# A nanobody against a DUF3883 domain

How can one binder satisfy a surface that mixes exposed hydrophobic side chains with acids, histidines and glycine-rich loop backbone? The nonpolar parts offer something to bury, but any polar group covered along with them needs a partner to replace the water it loses. This is the problem at a site on a DUF3883 domain-containing protein from Priestia megaterium, and the binder is a 116-residue nanobody.

Target sequence, possibly one domain of the protein: MGFNGEILVLNCEKQDLINHGRPDLAEQVVHTSVIEGDGAGFNTLSFTPHGEPKFIEVKTTTGGKGTPFTMTLNEVAFSEIHANHYYLYRLYNYNRIMNSGELYILEGDISRERELLATQFRVY

Starting nanobody: QVQLVESGGGLVQPRGSLRLSCAASGFTISNAVMSWYRQAPGKEREMVSTIILAKDDTNYSDSVKGRFTISRDNAKNTVYLHMNSLKPEDTAVYYCNAVLGNEEPWGQGTQVTVSS

The predicted pose of the binder on its target:
């Protein structure tokens, strides 16, 4: 579900860039599996029509718009540090058969825009 | 401690060339996404060129495509902007930026002035 939602967003980003006359940028849109580094803090690299990098985290749910989602501490830190380039795409009402859903976008530092509740801890 | 330092700016005649350098310290550029931006007086900052170093993918704004080339030298931990066929509208302060994990250093900027 999460991976299929990420691919849906990746393809929508590519098509949006094509529609803006930038198929060169659309060809460079990538899922983070091709960018080195565990804990990258995002899962899709895209671009504005002017070529500025967009660092996108996709969070998918079959639930409604108000369904809570989790972020790792690294994902939250990434959004804070890269607020000028960071986008959280919330794909909700996701239909697995149709591979479709509805989208809202949070831009910038997620800790400024939403209340965070710690839910898991690693003990050493 | 991560730092970017630009150099190579200056005054140049129209149709001239310059090479800007962005030297990185405190990190290795190989996994960064690095960009050149520019800002002319009274204008918004704009992206000029981006390199995704892990993939060696490059892109350019439409205003510089075909005239500017971004490149890298891993041994010197440096990214370059090769600017050819310079025009007065290329006059700006040029900034280097890197996104690397939870770091986003910016350089101090280097002035490029194209005039006759």
């Amino acid at each position: 579900m999460g991976f299929n939602g990420e691919i849906l967003v990746l393809n929508c980003e590519k098509q949006d860039l094509i529609n803006h006359g930038r198929p060169d940028l659309a060809e460079q849109v990538v899922h983070t599996s091709v960018i080195e580094g565990d804990g990258a803090g995002f899962n899709t690299l895209s671009f504005t029509p002017h070529g500025e990098p967009k660092f996108i985290e996709v969070k998918t749910t079959t639930g409604g718009k108000g369904t809570p989602f989790t972020m790792t501490l690294n994902e939250v830190a990434f959004s804070e540090i890269h607020a000028n380039h960071y986008y959280l795409y919330r794909l909700y009402n996701y239909n697995r058969i149709m591979n479709s859903g509805e989208l809202y976008i949070l831009e910038g530092d997620i800790s400024r825009e939403r209340e965070l509740l710690a839910t898991q801890f690693r003990v050493y | 401690q991560v730092q970017l330092v630009e150099s190579g700016g200056g005054l140049v005649q129209p149709r001239g060339s310059l090479r800007l350098s962005c030297a990185a310290s405190g990190f290795t550029i190989s996994n960064a996404v690095m960009s050149w931006y520019r800002q002319a007086p009274g204008k918004e900052r704009e992206m000029v060129s981006t390199i995704i170093l892990a993939k060696d993918d490059t892109n350019y704004s439409d205003s510089v495509k075909g005239r500017f080339t971004i490149s890298r030298d891993n041994a010197k931990n440096t990214v370059y902007l090769h600017m050819n066929s310079l025009k007065p509208e290329d006059t700006a302060v040029y900034y280097c930026n890197a996104v690397l994990g939870n770091e986003e250093p910016w350089g101090q900027g280097t002035q490029v002035t194209v005039s006759s």

Every structure here is a model, and every verdict on binding is computed from a modelled interface, not measured. Numbering runs sequentially along each chain and follows no antibody scheme. All edits are to the nanobody, and each round is compared with the reference, the best design up to that point.

## Contacts of CDR2 and CDR3

Round 1. What happens with K55I in CDR2?

Prediction: The variant underperforms in silico by a wide margin. In the reference, K55 lies against the target's V30 and V34, while the variant cannot be placed reliably. Isoleucine might seem a natural partner for valines, but lysine's long, flexible chain may cover them while keeping its charge in water, which a short, branched side chain cannot imitate.

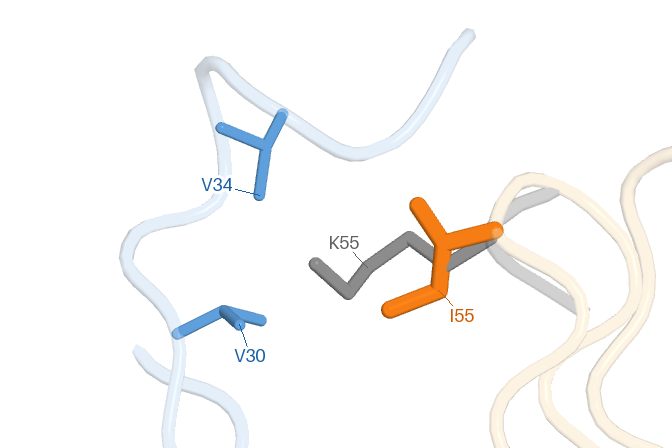
K55I overlaid on the reference pose beside target V30 and V34, with the old side chain gray, the new one orange and target residues blue. The close-ups each come from a single predicted structure, whose polar contacts are dashed; the discussion ignores those that don't recur across predictions.

Round 2. How does E103H in CDR3 fare?

Prediction: Binding is much less likely, by the model. E103 only grazes the target's I81 and H82, and the histidine variant has no dependable docked structure. Such faint contacts do not explain so large a drop.

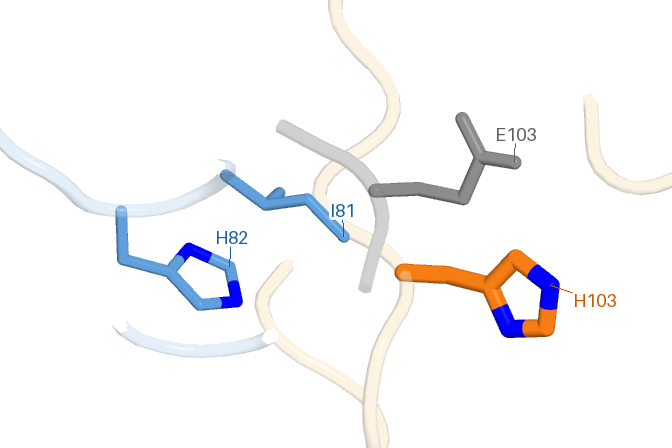
E103H near the target's I81 and H82.

Round 3. What does N59L do to CDR2?

Prediction: The modelled interface deteriorates sharply. N59 rests on the target's L25 and hydrogen-bonds to Q28. Leucine is similar in size and could suit L25, but its side chain cannot form hydrogen bonds. Losing the link to Q28 is a plausible cause, though the variant's pose is too uncertain to confirm it.

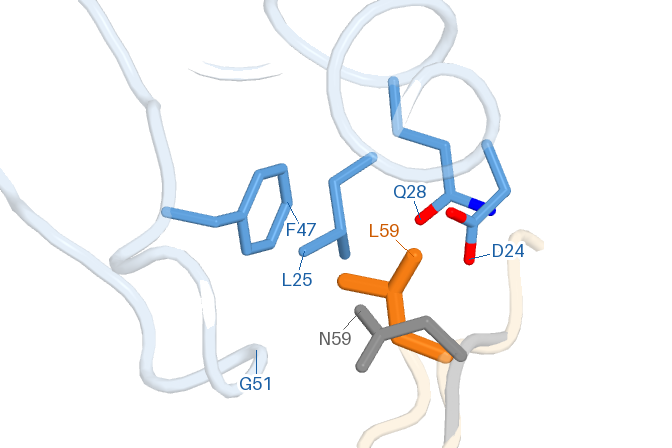
N59L laid onto the reference pose, with target D24, L25, Q28, F47 and G51.

Round 4. And T58I, next door?

Prediction: This edit is expected to hurt badly, and it leaves the complex ill-defined. T58 makes a backbone hydrogen bond to the target's Q28, which isoleucine could in principle keep. The contact therefore does not account for the result, and an effect on the shape of CDR2 is only a guess.

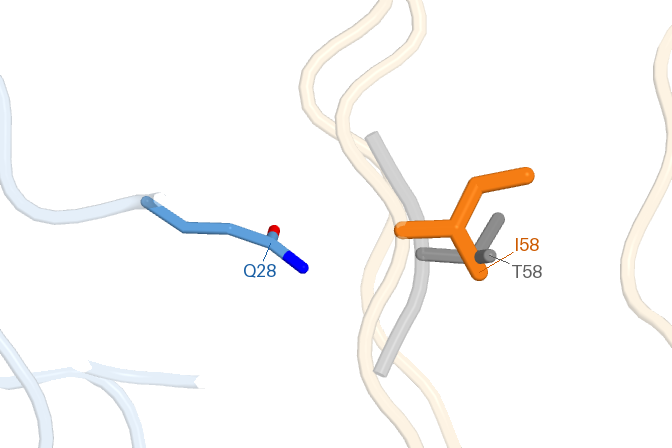
T58I beside the target's Q28.

## CDR1 and its partner loops

Round 5. What comes of S35F + T58S + G101Y?

Prediction: The combination is predicted to bind far more weakly, with no trustworthy pose. In the reference, S35 of CDR1 brushes the target's P53, while T58 and G101 make backbone hydrogen bonds to the target's Q28 and H82, respectively. Aromatic rings in place of two very small residues could crowd the interface, but no edit can be blamed individually.

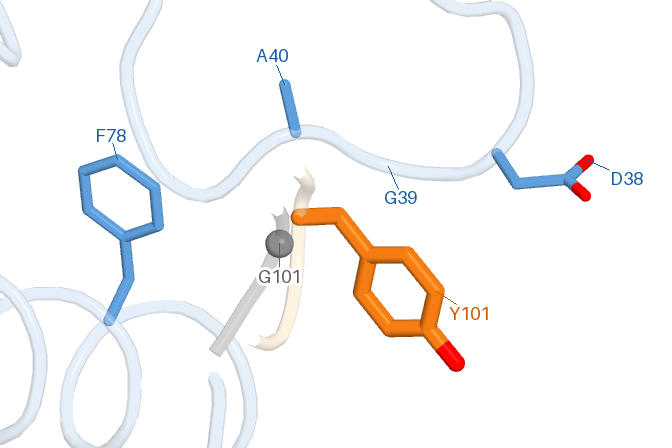
G101Y with the target's D38, G39, A40 and F78.

Round 6. Where does E104T leave the design?

Prediction: It falls far below the reference in silico. E104, in CDR3, lies against the target's H82 and hydrogen-bonds to both H82 and H85. A carboxylate on a long side chain suits these histidines, and threonine probably lacks the reach and charge to substitute. The model finds no convincing placement for the variant.

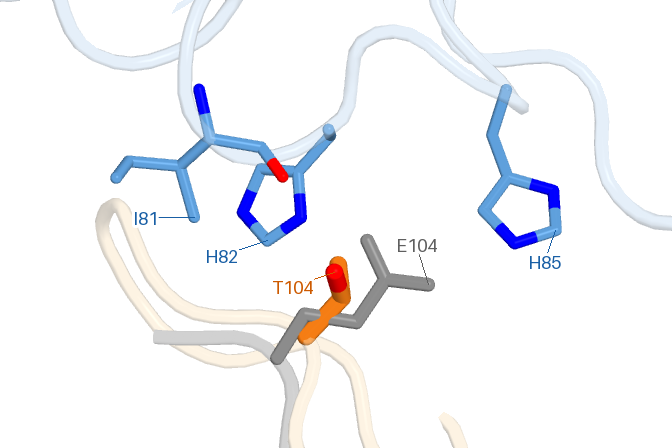
E104T superimposed on the reference pose, near target I81, H82 and H85.

Round 7. What is the effect of S35N alone?

Prediction: The model makes this variant much less likely to bind and cannot settle on its position. Serine's slight contact with the target's P53 explains little. Both replacements tried here are larger than serine, so space may be tight, although only asparagine is tested by itself.

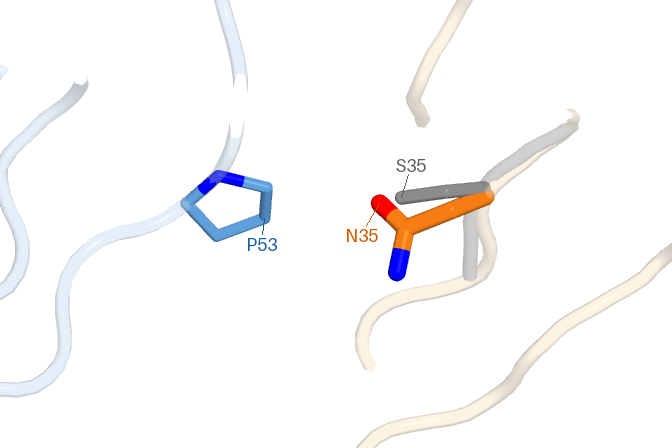
S35N laid onto the reference pose next to the target's P53.

Round 8. How does V33P + N102G + E103D compare?

Prediction: The modelled interface deteriorates severely, leaving no reliable arrangement. In the reference, V33 of CDR1 meets the target's F55, N102 hydrogen-bonds to the target's N74 and leans on A77, and E103 skims the target's I81 and H82. Proline restricts the backbone and glycine removes a side chain, so either could disturb the fit, but their effects cannot be separated.

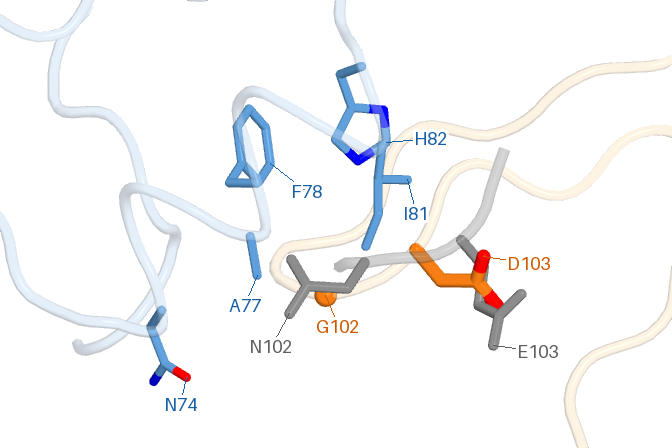
N102G + E103D with target N74, A77, F78, I81 and H82.

## CDR2 against the target's strands

Round 9. What follows from I52L?

Prediction: The variant plainly underperforms in silico. I52 sits on the target's L45 and F47, a hydrophobic patch on the strands, and with leucine the pose becomes uncertain. The two side chains have the same atoms but branch at different points, which suggests that shape matters here as well as hydrophobicity.

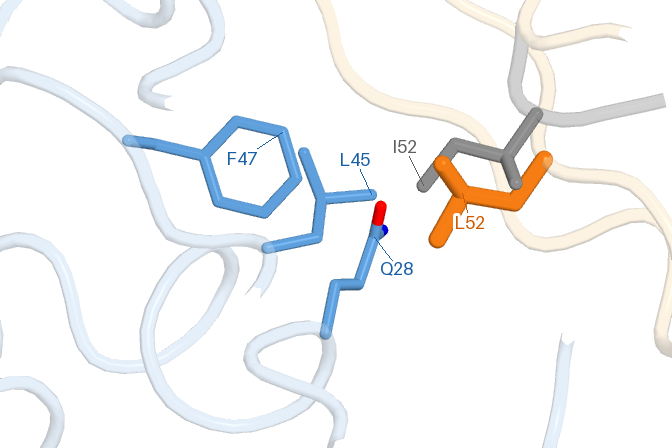
I52L with the target's Q28, L45 and F47.

Round 10. What about T50Y + I52V + N59T?

Prediction: Together these edits are expected to hurt greatly, and no credible complex emerges. T50 only lightly meets the target's G51 and P53, so tyrosine adds bulk where its fit is unknown. Valine offers less surface to the target's L45 and F47, and threonine may fall short of Q28. Any of these could contribute. The starting design remains the reference.

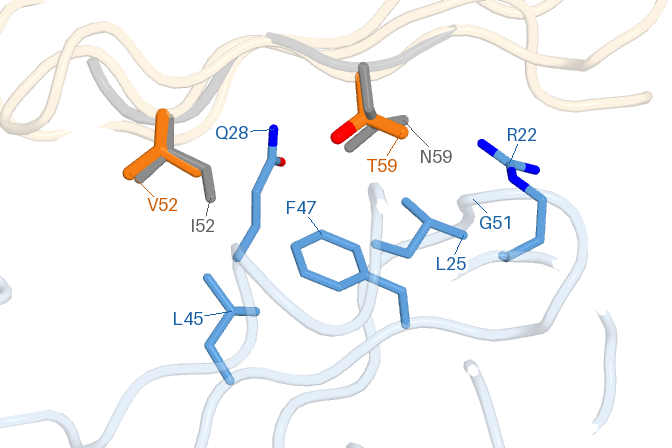
I52V + N59T overlaid on the reference pose, with target R22, L25, Q28, L45, F47 and G51.

## CDR3 and the surface around H82

Round 11. What does G101R do on its own?

Prediction: The variant outperforms the reference by a wide margin in silico and replaces it. G101's backbone hydrogen bond to the target's H82 gives way to glancing contacts from arginine along the target's I35 to G39 loop and with N74, F78, I81 and H82.

Other contacts shift too. The nanobody's N31 gains a hydrogen bond to the target's E36, and its I52 and A54 now meet V34, while N102 lets go of the target's N74 and A77. Arginine forms no salt bridge despite the nearby acids. The gain may instead come from replacing a flexible glycine and reseating the binder against the loop.

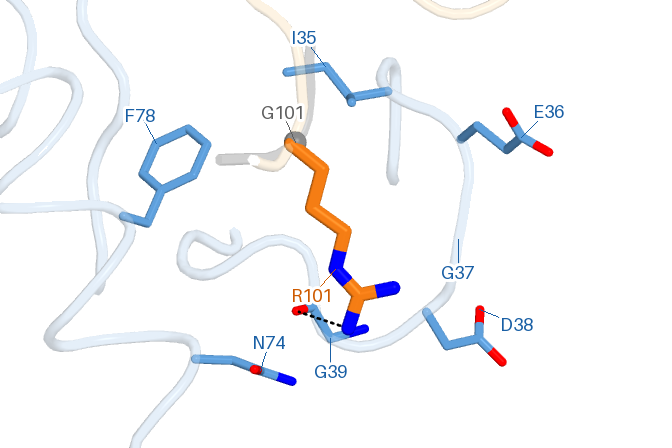
G101R with the target's I35, E36, G37, D38, G39, N74 and F78.

Round 12. How does the design respond to V99Y?

Prediction: The modelled interface clearly improves, and the edit is carried forward. V99 contacts the target's F55 and H82. Tyrosine keeps both, extends to P53 and H85, and hydrogen-bonds to H85. A ring with a polar tip suits this meeting of nonpolar residues and histidines, and apparently outweighs the losses: the nanobody's V33 leaves P53 and F55, and E104 loses its bond to H85.

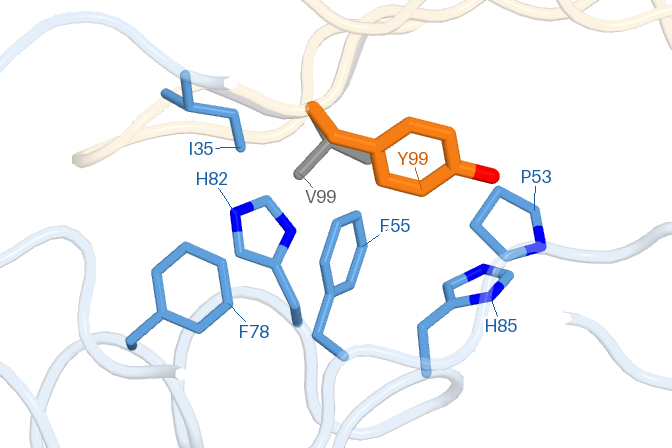
V99Y among target I35, P53, F55, F78, H82 and H85.

Round 13. What changes with E103G?

Prediction: Binding is about as likely as before, by the model, so the reference stands. Glycine, like glutamate, only grazes the target's I81 and H82, and the nanobody's V33 loses contact with the target's V34. The acid seems dispensable in this design. Histidine's poor showing in round 2, on a different background, remains unexplained.

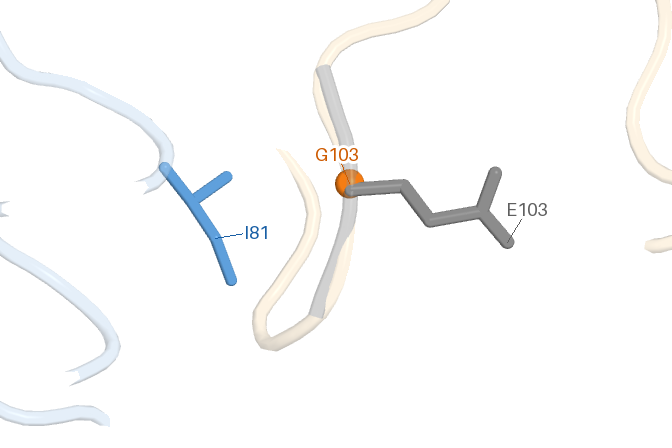
E103G beside the target's I81.

Round 14. What is the result of R101V?

Prediction: The two designs are roughly level in silico, and arginine stays. Valine trades arginine's scattered light touches for closer contact with the target's G37, G39 and A40. Since a small, neutral residue does as well, positive charge is unlikely to be what this position needs. Both results fit a benefit from having a side chain toward the loop, or a backbone less flexible than glycine's.

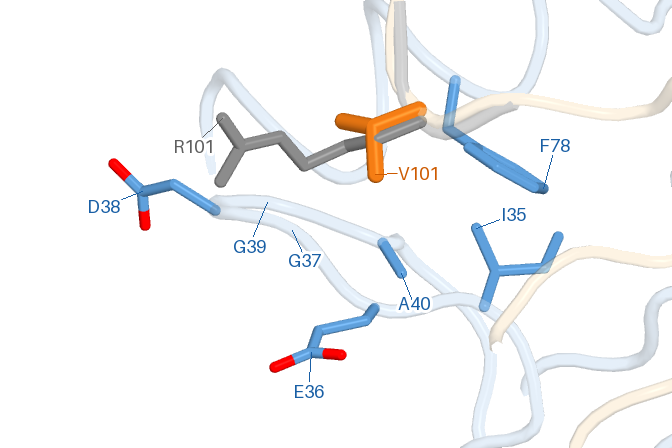
R101V with target I35, E36, G37, D38, G39, A40 and F78.

Round 15. Does N102R make a difference?

Prediction: Modelled binding hardly moves, and the edit is not kept. N102, which left the target's N74 and A77 in round 11, now just brushes I81, and arginine does the same. The position probably faces mostly solvent.

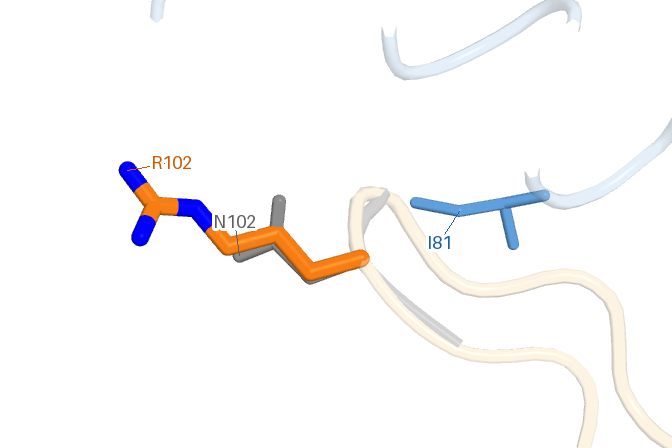
N102R near the target's I81.

Round 16. How does L100I turn out?

Prediction: It is expected neither to help nor to hurt, so leucine is retained. Both residues make a backbone hydrogen bond to the target's H82, which may be why different branching matters little here. The nanobody's V33 again slips off the target's V34 without evident cost.

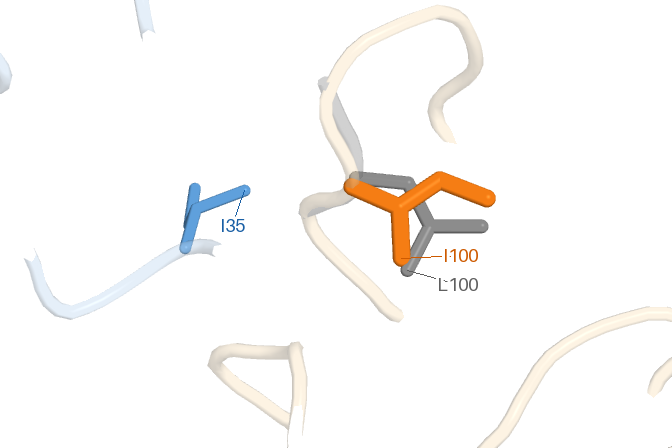
L100I with the target's I35.

## The loops around the target's V34

Round 17. What does V33I + A54K + E103D bring?

Prediction: This variant is predicted to bind more tightly by a clear margin, and becomes the reference. V33 contacts the target's V34, whereas the longer isoleucine also reaches I35, L45 and F55. In CDR2, A54 by now only skims V34, and lysine lies properly against it. D103 keeps glutamate's faint contact with the target's I81 and H82. Fuller coverage of the hydrophobic surface is a reasonable inference, but no edit is isolated.

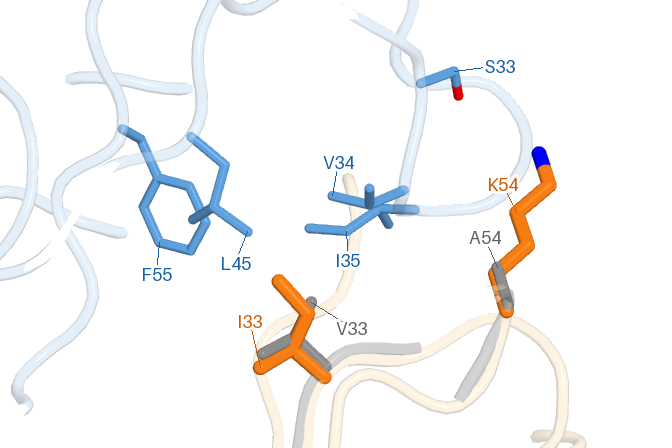
V33I + A54K with target S33, V34, I35, L45 and F55.

## The whole interface

The best design overall is that of round 17, carrying V33I + A54K + V99Y + G101R + E103D. Its interface is modelled with confidence, and it far outperforms the start in silico.

Final nanobody: QVQLVESGGGLVQPRGSLRLSCAASGFTISNAIMSWYRQAPGKEREMVSTIILKKDDTNYSDSVKGRFTISRDNAKNTVYLHMNSLKPEDTAVYYCNAYLRNDEPWGQGTQVTVSS

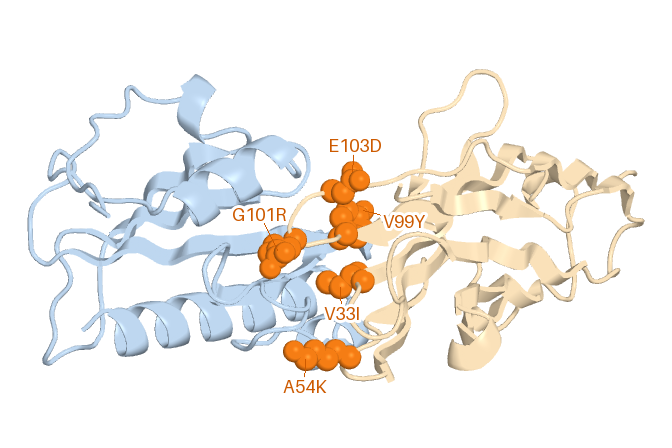
The final complex, with the target pale blue, the nanobody pale orange and the side chains that differ from the start as orange spheres.

What does this target want from a binder?

The predictions favor close nonpolar coverage of the target's V30, V34, I35, L45, F47 and F55. The nanobody supplies it with isoleucines at 33 and 52 and the long stems of lysines at 54 and 55, though I33 and K54 are supported only as part of a combination.

At the target's H82 and H85, the predictions favor an aromatic ring that can hydrogen-bond at binder position 99 and glutamate at 104. Position 101 does better with a side chain facing the target's loop, and arginine and valine serve about equally.

Around the target's Q28, they favor keeping the binder's T58 and the hydrogen-bonding amide of N59. The framework also takes part, with Y37 and M47 against the target's E52, a backbone hydrogen bond from Y60 to R22, and a salt bridge from K65 to D24. These positions are untested, and K65 also sits near the like charge of R22.

Binder positions 100, 102 and 103 tolerate the swaps tried once R101 and Y99 are present. Judging from the starting design, the predictions argue against enlarging S35, shortening E104, changing the branching of I52, placing histidine at 103, and putting branched hydrophobic residues at 55, 58 or 59.